User: The target is a bacterial methylated-DNA--protein-cysteine methyltransferase.

Target sequence: MYFHIMQKIQTYNSPLGNLTLVSNGIALTGIWFEKQKPLQHIFKLPHEVCNLPIFDDTKRWLDIYFEGDVPNFTPLLCPEGTHFRQQVWNYLLQIPYGKTTTYGALAKKMALHLQKQKMSAQAIGGAVGHNPIPIIIPCHRVIGTNGTMIGYASGIWRKEFLLELESKK

Starting minibinder: MDFEEPYDKIQENTKDEDDLIYFEIALYNDMSAEEIRESLGGEAADIVLAFFDELEENGDRDGFIEFLDEKIEKELEEDQ

In silico complex, binder last:
Amino acid sequence: MYFHIMQKIQTYNSPLGNLTLVSNGIALTGIWFEKQKPLQHIFKLPHEVCNLPIFDDTKRWLDIYFEGDVPNFTPLLCPEGTHFRQQVWNYLLQIPYGKTTTYGALAKKMALHLQKQKMSAQAIGGAVGHNPIPIIIPCHRVIGTNGTMIGYASGIWRKEFLLELESKK
Amino acid sequence: MDFEEPYDKIQENTKDEDDLIYFEIALYNDMSAEEIRESLGGEAADIVLAFFDELEENGDRDGFIEFLDEKIEKELEEDQ
């Protein structure tokens, strides 16, 4: 019996540039923008470019989203990360289309969830920054206290694009 | 490799929690120098950019990310 897991890969052409979609065969595990460093490591590991139902679902979701509509489903997601980070990503998924929240508000939600009096803003920033499935897990909807963008994967312009797209609906 | 001194310097030169979040996002997402200056401003941006240049020259970026993740994880284990 083998224990090696071959990563499944598909590409998607988007207004934000080419996206690399990554799956474990069943669920989506990653979306990477061009030239992100994790792509270099992914391509050095065993991988296969292929068609899968999860990629069909993901492409359908992205088509609806980039047309300016609100998808009424979510592809099956399996983002890898610590338990803490997965909890933060679950809260990100609850931020409605066209709405934003702050890193401070997320920190308060996480503090309450973990039954702590206080939560580190840096822990929240780290979790949001390590989001392996951007766009679908909507880290672009988290902004700074005064409405500042702070940052986004491979450029703030992508975050600005996503927020502007969502504001038109 | 010892990352404590540069990390302490960054914390000392950030004005608020938003600046610390900027630093982490910039570290993880390969933000340009122009974007970092726009986001952090003056002295904080200069310190962060000099540090990122040092990480690149030494090939230490992944090592520092591990250091930072361990530091944050330890702080999460320490109570309120």
């Amino acid at each position: 019996m083998y224990f090696h897991i071959m990563q499944k890969i598909q590409t998607y052409n988007s207004p934000l540039g080419n996206l690399t979609l990554v799956s474990n065969g069943i669920a989506l595990t990653g979306i990477w923008f061009e030239k992100q460093k994790p792509l270099q490591h992914i391509f050095k590991l065993p991988h296969e470019v292929c068609n899968l139902p999860i990629f069909d679902d993901t492409k359908r979701w992205l088509d609806i989203y980039f047309e300016g509509d609100v998808p009424n489903f979510t592809p099956l997601l399996c983002p890898e990360g610590t338990h803490f980070r997965q909890q933060v990503w679950n809260y990100l998924l609850q931020i409605p289309y066209g709405k934003t929240t702050t890193y401070g508000a997320l920190a308060k939600k996480m503090a309450l969830h973990l039954q702590k009096q206080k939560m580190s803003a840096q822990a929240i920033g780290g979790a949001v920054g390590h989001n392996p499935i951007p766009i679908i897990i909507p880290c672009h909807r988290v902004i700074g206290t005064n409405g500042t963008m702070i940052g986004y994967a491979s450029g703030i312009w992508r975050k600005e694009f996503l927020l502007e797209l969502e504001s038109k609906k | 490799m010892d990352f404590e001194e540069p990390y302490d310097k960054i914390q000392e030169n950030t004005k608020d929690e938003d600046d610390l979040i900027y630093f982490e996002i910039a570290l993880y997402n390969d933000m340009s120098a122009e974007e970092i200056r726009e986001s952090l401003g003056g002295e904080a941006a200069d310190i962060v950019l000099a540090f990122f240049d040092e990480l690149e020259e030494n090939g230490d970026r992944d090592g520092f990310i591990e250091f930072l993740d361990e530091k944050i994880e330890k702080e999460l284990e320490e109570d309120q």

Reply: All structures and binding outcomes here come from computed predictions, not measurements.

User: The binder's I25, in helix 2, rests against target G151. If you tried I25V, what predicted outcome for binding would you anticipate?

Reply: Essentially no change, so the starting design stays. V25 touches target I150 and G151, while binder D18 loses a hydrogen bond to target T145. Valine probably preserves enough of isoleucine's branched, nonpolar shape.

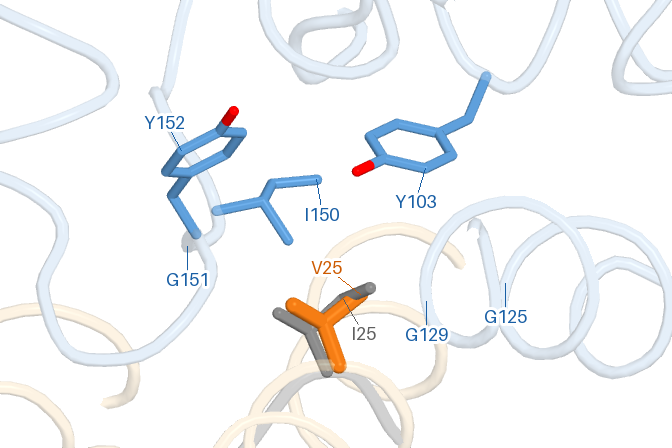
I25V is shown near target I150 and G151, with the old side chain gray, the new one orange and target residues blue. Only one of the repeated predictions is pictured each time, with dashes for its possible hydrogen bonds; only those that persist from model to model count as bonds in the text.

User: In helix 5, binder I72 contacts target A123, while L76 meets target F84, M119 and A123 and hydrogen-bonds through its backbone to K116. How would I72T+L76E change predicted engagement?

Reply: It weakens engagement greatly, and the candidate is dropped. The binder can no longer be placed reliably on the target. Polar and charged side chains likely suit this greasy patch poorly, though neither mutation can be blamed individually.

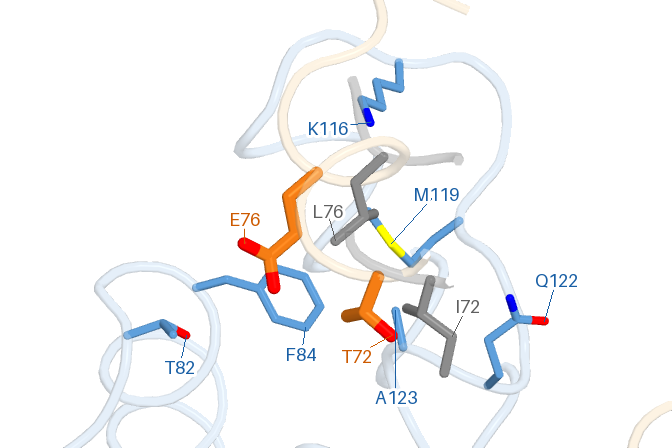
I72T+L76E is shown with target F84, K116, M119 and A123.

User: Binder E78, also in helix 5, only grazes target K116. What does E78D do to the modelled strength of the complex?

Reply: Nothing notable, and it is not kept. The shorter D78 has no persistent contact with the target, suggesting that the glancing contact contributed little.

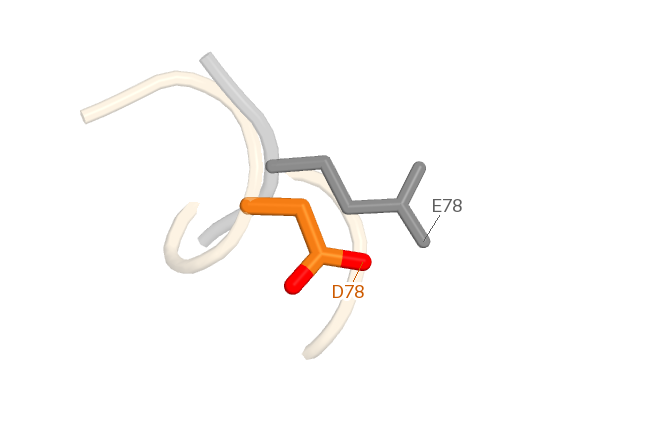
E78D is shown with no target residue close enough to draw.

User: Binder Y28, in helix 2, lies against target G126, G129 and H130. Can you tell me how predicted binding shifts, if at all, with Y28I?

Reply: It shifts upward, making this the best design so far. I28 touches the same residues. Binder E24 trades its packing on target Q122 and its hydrogen bond to G126's backbone for packing on G125 and G126, and binder I25 reaches G125 too. Glycines leave the target's helix backbone exposed, and a compact side chain may settle against it better than a bulky ring.

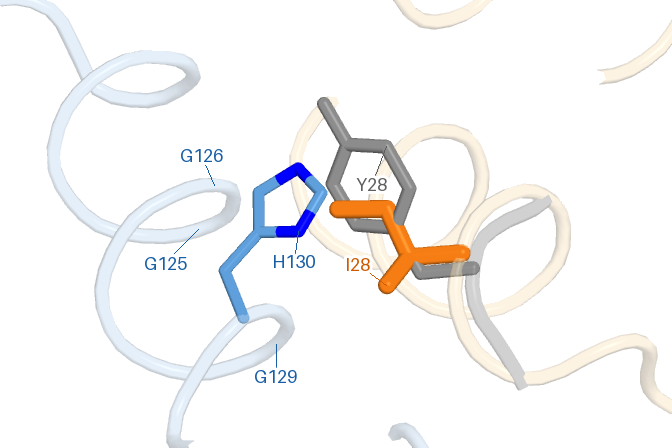
Y28I is shown with target G125, G126, G129 and H130.

User: Binder I21, in helix 2, contacts target Y103, A121 and I150, whereas E38, in helix 3, has no lasting target contact. What would you expect for binding from I21A+E38K?

Reply: A predicted decline, so the best design so far still carries only Y28I. A21 merely brushes target A121 and G125, K38 makes no lasting contact, and binder D69 loses a hydrogen bond to target H130. Lost nonpolar packing at position 21 is a plausible cause, but the mutations are not separated.

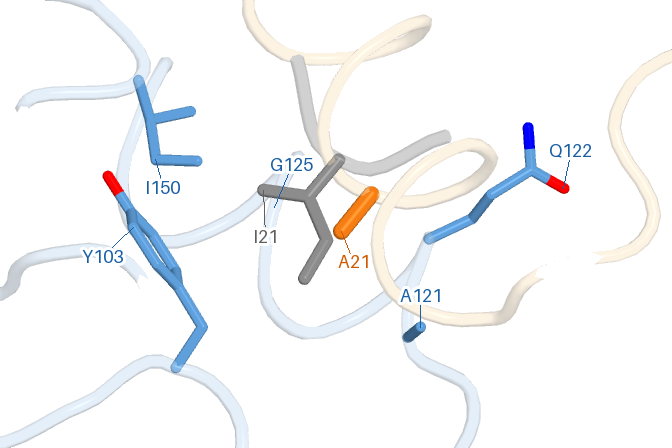
I21A is shown with target Y103, A121, G125 and I150.

User: Binder E24, in helix 2, hydrogen-bonds to target Q122 and lies on G125 and G126, while E38 stays clear of the target. How would E24V+E38K change modelled engagement?

Reply: It strengthens engagement, and both mutations join Y28I in the best design so far. V24 nestles against target Q122 and G125, and K38 remains uninvolved. Binder Q11 and E73 gain hydrogen bonds to target Q122 and T82, respectively, and binder E17 forms a salt bridge with target K118. Valine may suit this close approach better than a charged group, although the credit belongs to the pair.

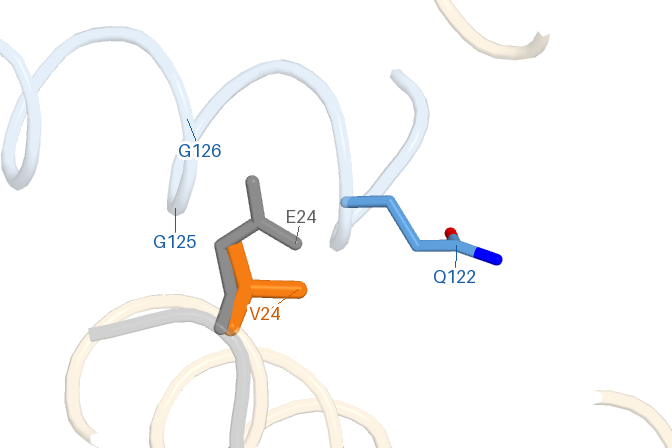
E24V is shown with target Q122, G125 and G126.

User: Binder I25 now touches target Y103, G125, V128, I150 and G151, and I28 touches G126, G129 and H130. What does I25E+I28L do to the complex's predicted strength?

Reply: Nothing notable, so neither is adopted. E25 hydrogen-bonds to target Y103 and packs against it and I150, while L28 keeps isoleucine's contacts. Binder N29 gains a hydrogen bond to the backbone of target A153, and binder E17 loses its salt bridge. Glutamate's new bond may offset its reduced packing, and leucine is a conservative replacement.

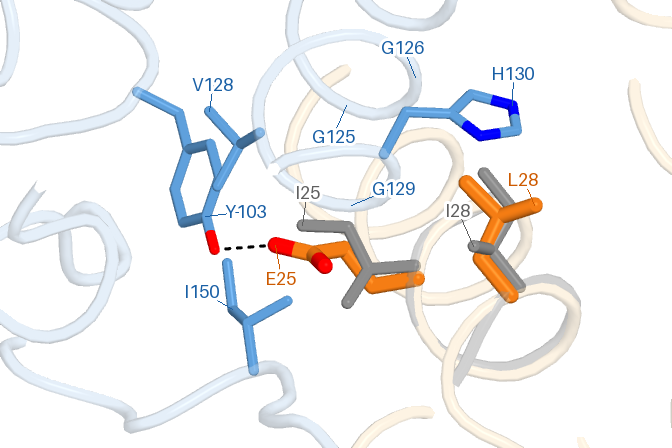
I25E+I28L is shown with target Y103, G126, G129, H130 and I150.

User: Binder I25 has those same contacts, and D62, in helix 5, has no stable ones. How does computed binding shift, if at all, with I25Q+D62L?

Reply: It hardly shifts, and the candidate is set aside. Q25 leans on target Y103 and hydrogen-bonds to G125's backbone, while L62 just skims target H41. Binder L76 gains contact with target M119, but binder V24 and E73 lose target G125 and T82, respectively. Glutamine seems long enough to combine a polar bond with some packing.

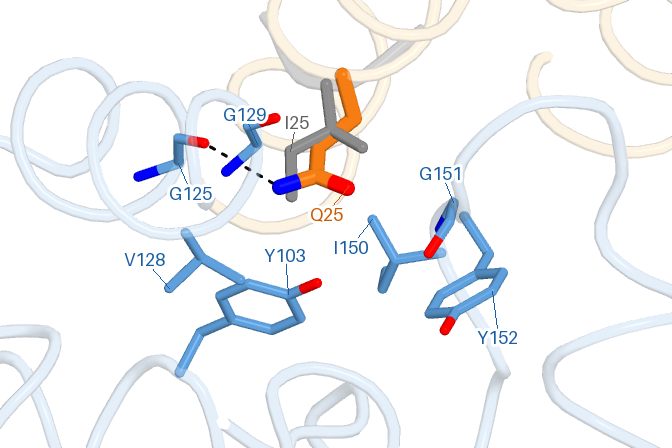
I25Q is shown with target Y103, G125, V128 and I150.

User: Binder I28 sits on target G126, G129 and H130. If you tried I28M, what predicted outcome would you anticipate?

Reply: A large decline, so I28 stays. M28 touches the same residues, so the contacts do not explain the drop. One possibility is that flexible, unbranched methionine fits this shallow surface less firmly than a branched side chain.

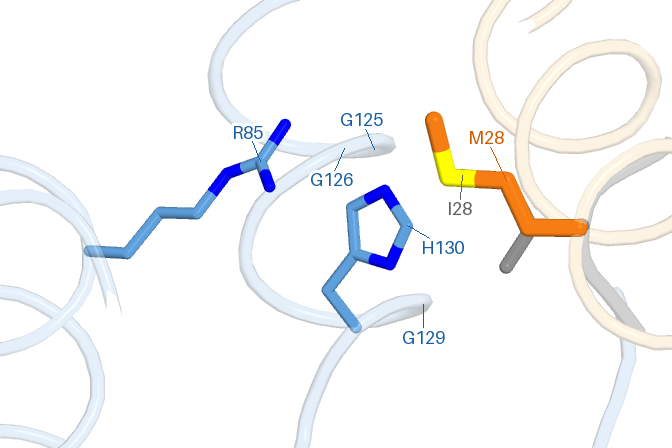
I28M is shown with target G126, G129 and H130.

User: Binder E35, in helix 3, packs against target I156 and hydrogen-bonds to its backbone. L68, in helix 5, makes no consistent target contact. How would E35D+L68V change predicted engagement?

Reply: It strengthens engagement, and both are carried into the best design so far. D35 keeps glutamate's interactions, and V68 stays off the target. Binder E75 gains a hydrogen bond to target S120, while binder Y7 and E73 lose theirs to target Q122 and T82. These contacts offer no clear explanation, and the gain could come from either mutation or both.

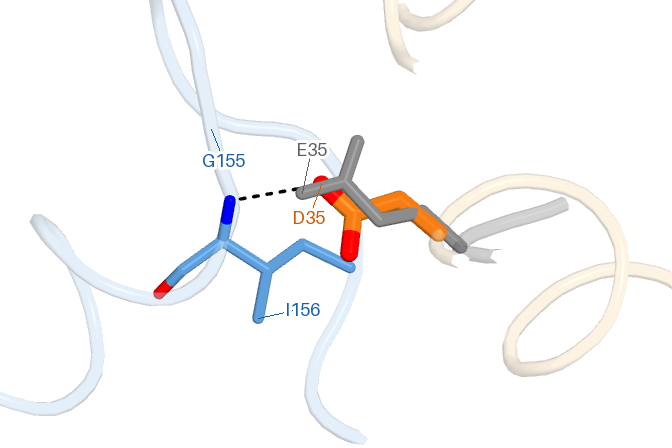
E35D is shown with target G155 and I156.

User: In that design, binder I25 contacts target Y103, G125, V128 and G151. What does I25N do to the modelled strength of the complex?

Reply: It weakens it, so I25 remains. N25 offers only a hydrogen bond to the backbone of target G125. Binder V24 loses contact with G125, though binder D18 picks up target I150. Valine, glutamate and glutamine each kept some packing on Y103 or I150, which short, polar asparagine apparently cannot supply.

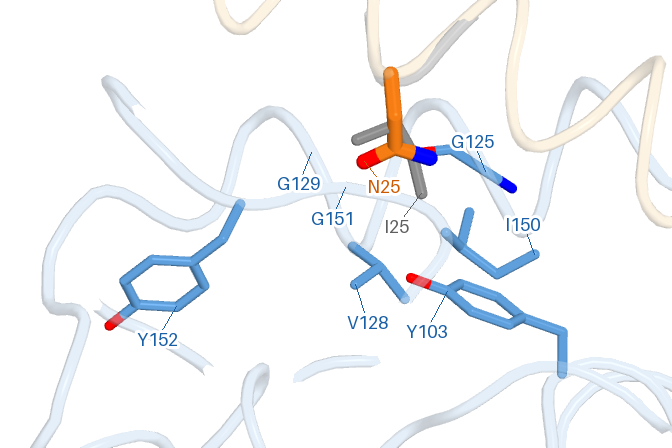
I25N is shown with target Y103, G125, V128 and G151.

User: In helix 2, binder E17 touches target A121, and D18 hydrogen-bonds to the side chain and backbone of target T145. How does predicted binding shift, if at all, with E17L+D18Q?

Reply: It shifts downward, and neither is kept. L17 still touches A121, while Q18 retains the T145 bonds and reaches target G144. Binder Y7 regains its bond to target Q122, but binder D30 loses a salt bridge with target K37. Removing negative charge might matter, but the preserved local contacts leave the cause unclear.

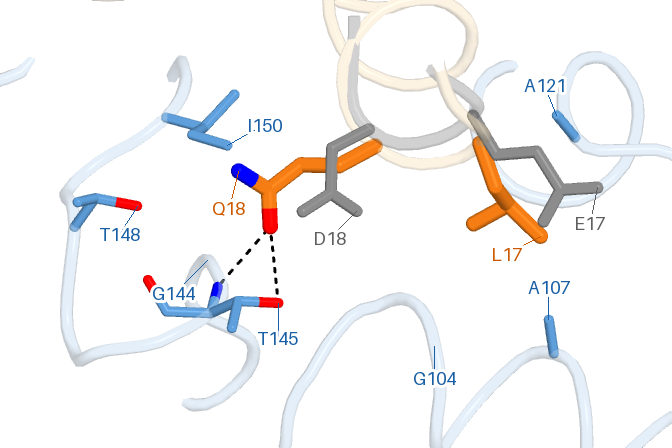
E17L+D18Q is shown with target A121, G144 and T145.

User: Binder D18 bonds to target T145, and I25 rests on target Y103, G125, V128 and G151. What outcome for binding would you expect from D18E+I25N?

Reply: A predicted decline, leaving the best design so far unchanged. E18 keeps the T145 bonds and packs on target G144, T145 and I150, while N25 again only bonds to G125's backbone. Binder V24 loses target G125, and binder D35 loses its hydrogen bond to target I156. I25N is the likely cause, since it also fares worse alone.

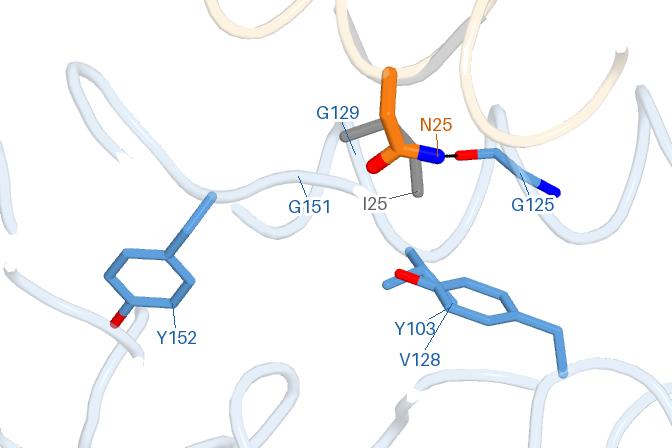
I25N is shown with target Y103, G125, V128 and G151.

User: How would D18E alone, at the binder position that hydrogen-bonds to target T145, change modelled engagement?

Reply: It leaves engagement about the same, so D18 stays. E18 preserves the bonds and adds packing on target G144 and T145. This spot seems to accommodate either acid, which further implicates I25N in the previous candidate.

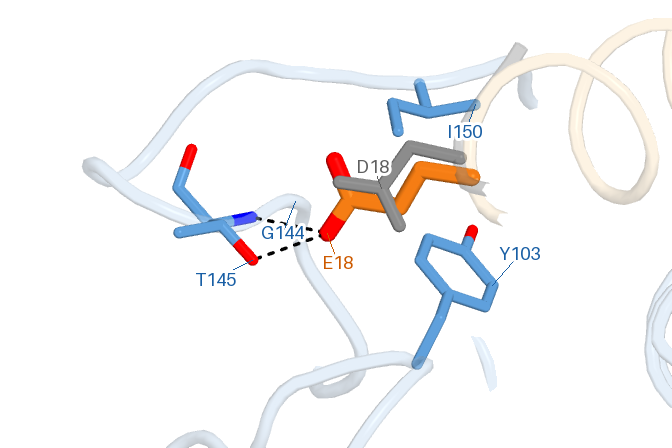
D18E is shown with target G144, T145 and I150.

User: Binder D30, in the loop after helix 2, forms a salt bridge with target K37, and D18 bonds to target T145. What does D18E+D30E do to the complex's predicted strength?

Reply: Nothing notable, and the pair is not adopted. E18 behaves as it does alone, and E30 touches K37 without the salt bridge. That bridge therefore looks dispensable, and its loss is unlikely to explain the E17L+D18Q result by itself.

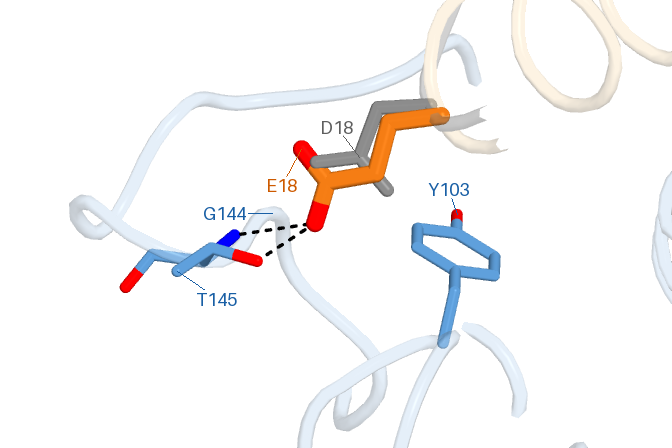
D18E is shown with target Y103, G144 and T145.

User: Given binder I28's contacts with target G126, G129 and H130, can you tell me how computed binding shifts, if at all, with I28N?

Reply: It shifts downward, so I28 is retained. N28 hydrogen-bonds to and touches target H130 but leaves the glycines, and binder D69 loses its bond and packing with H130. The new polar bond probably cannot repay those losses.

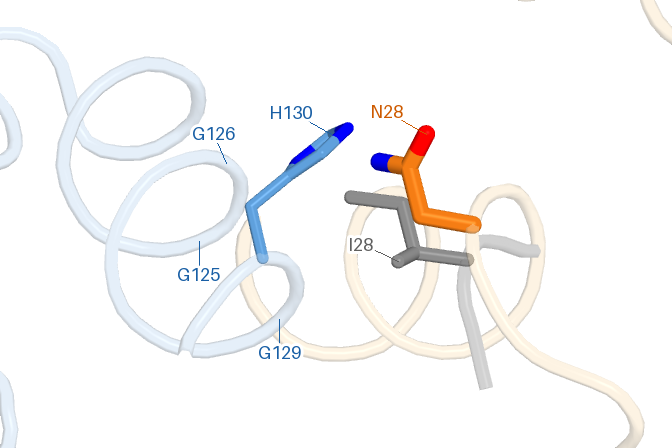
I28N is shown with target G126, G129 and H130.

User: Which design is best overall, and what does this target want from a binder?

Reply: The best carries E24V+Y28I+E35D+E38K+L68V. It is predicted to bind far better than the starting design, with a confidently modelled interface.

Final sequence: MDFEEPYDKIQENTKDEDDLIYFVIALINDMSAEDIRKSLGGEAADIVLAFFDELEENGDRDGFIEFVDEKIEKELEEDQ

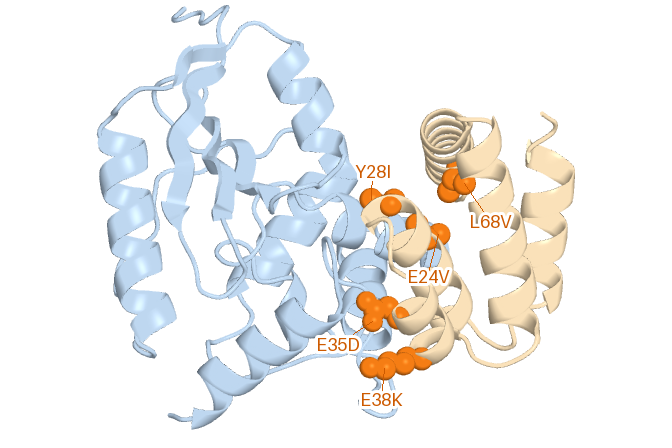
The whole final complex is shown with the target pale blue, the binder pale orange and side chains that differ from the start as orange spheres.

The predictions favor compact nonpolar side chains along binder helix 2, with I21, V24, I25 and I28 covering target Y103 and the glycine-rich helix from A121 to H130. Position 28 does best with a branched aliphatic residue: isoleucine beats tyrosine, asparagine and especially methionine, and leucine is tolerated alongside I25E. Position 25 is more forgiving, provided some packing survives. In helix 5, the predictions favor keeping hydrophobic I72 and L76 against the target's F84 and A123 patch.

Around that core, either acid at binder position 18 serves target T145, D35 bonds to the backbone of target I156, and binder D69 meets target R85 and H130. The support for V24 and D35 comes only from paired mutations.

The predictions argue against asparagine at binder position 25 or 28, methionine at 28, and making 72 and 76 polar together. Shrinking I21 and combining E17L with D18Q also look risky.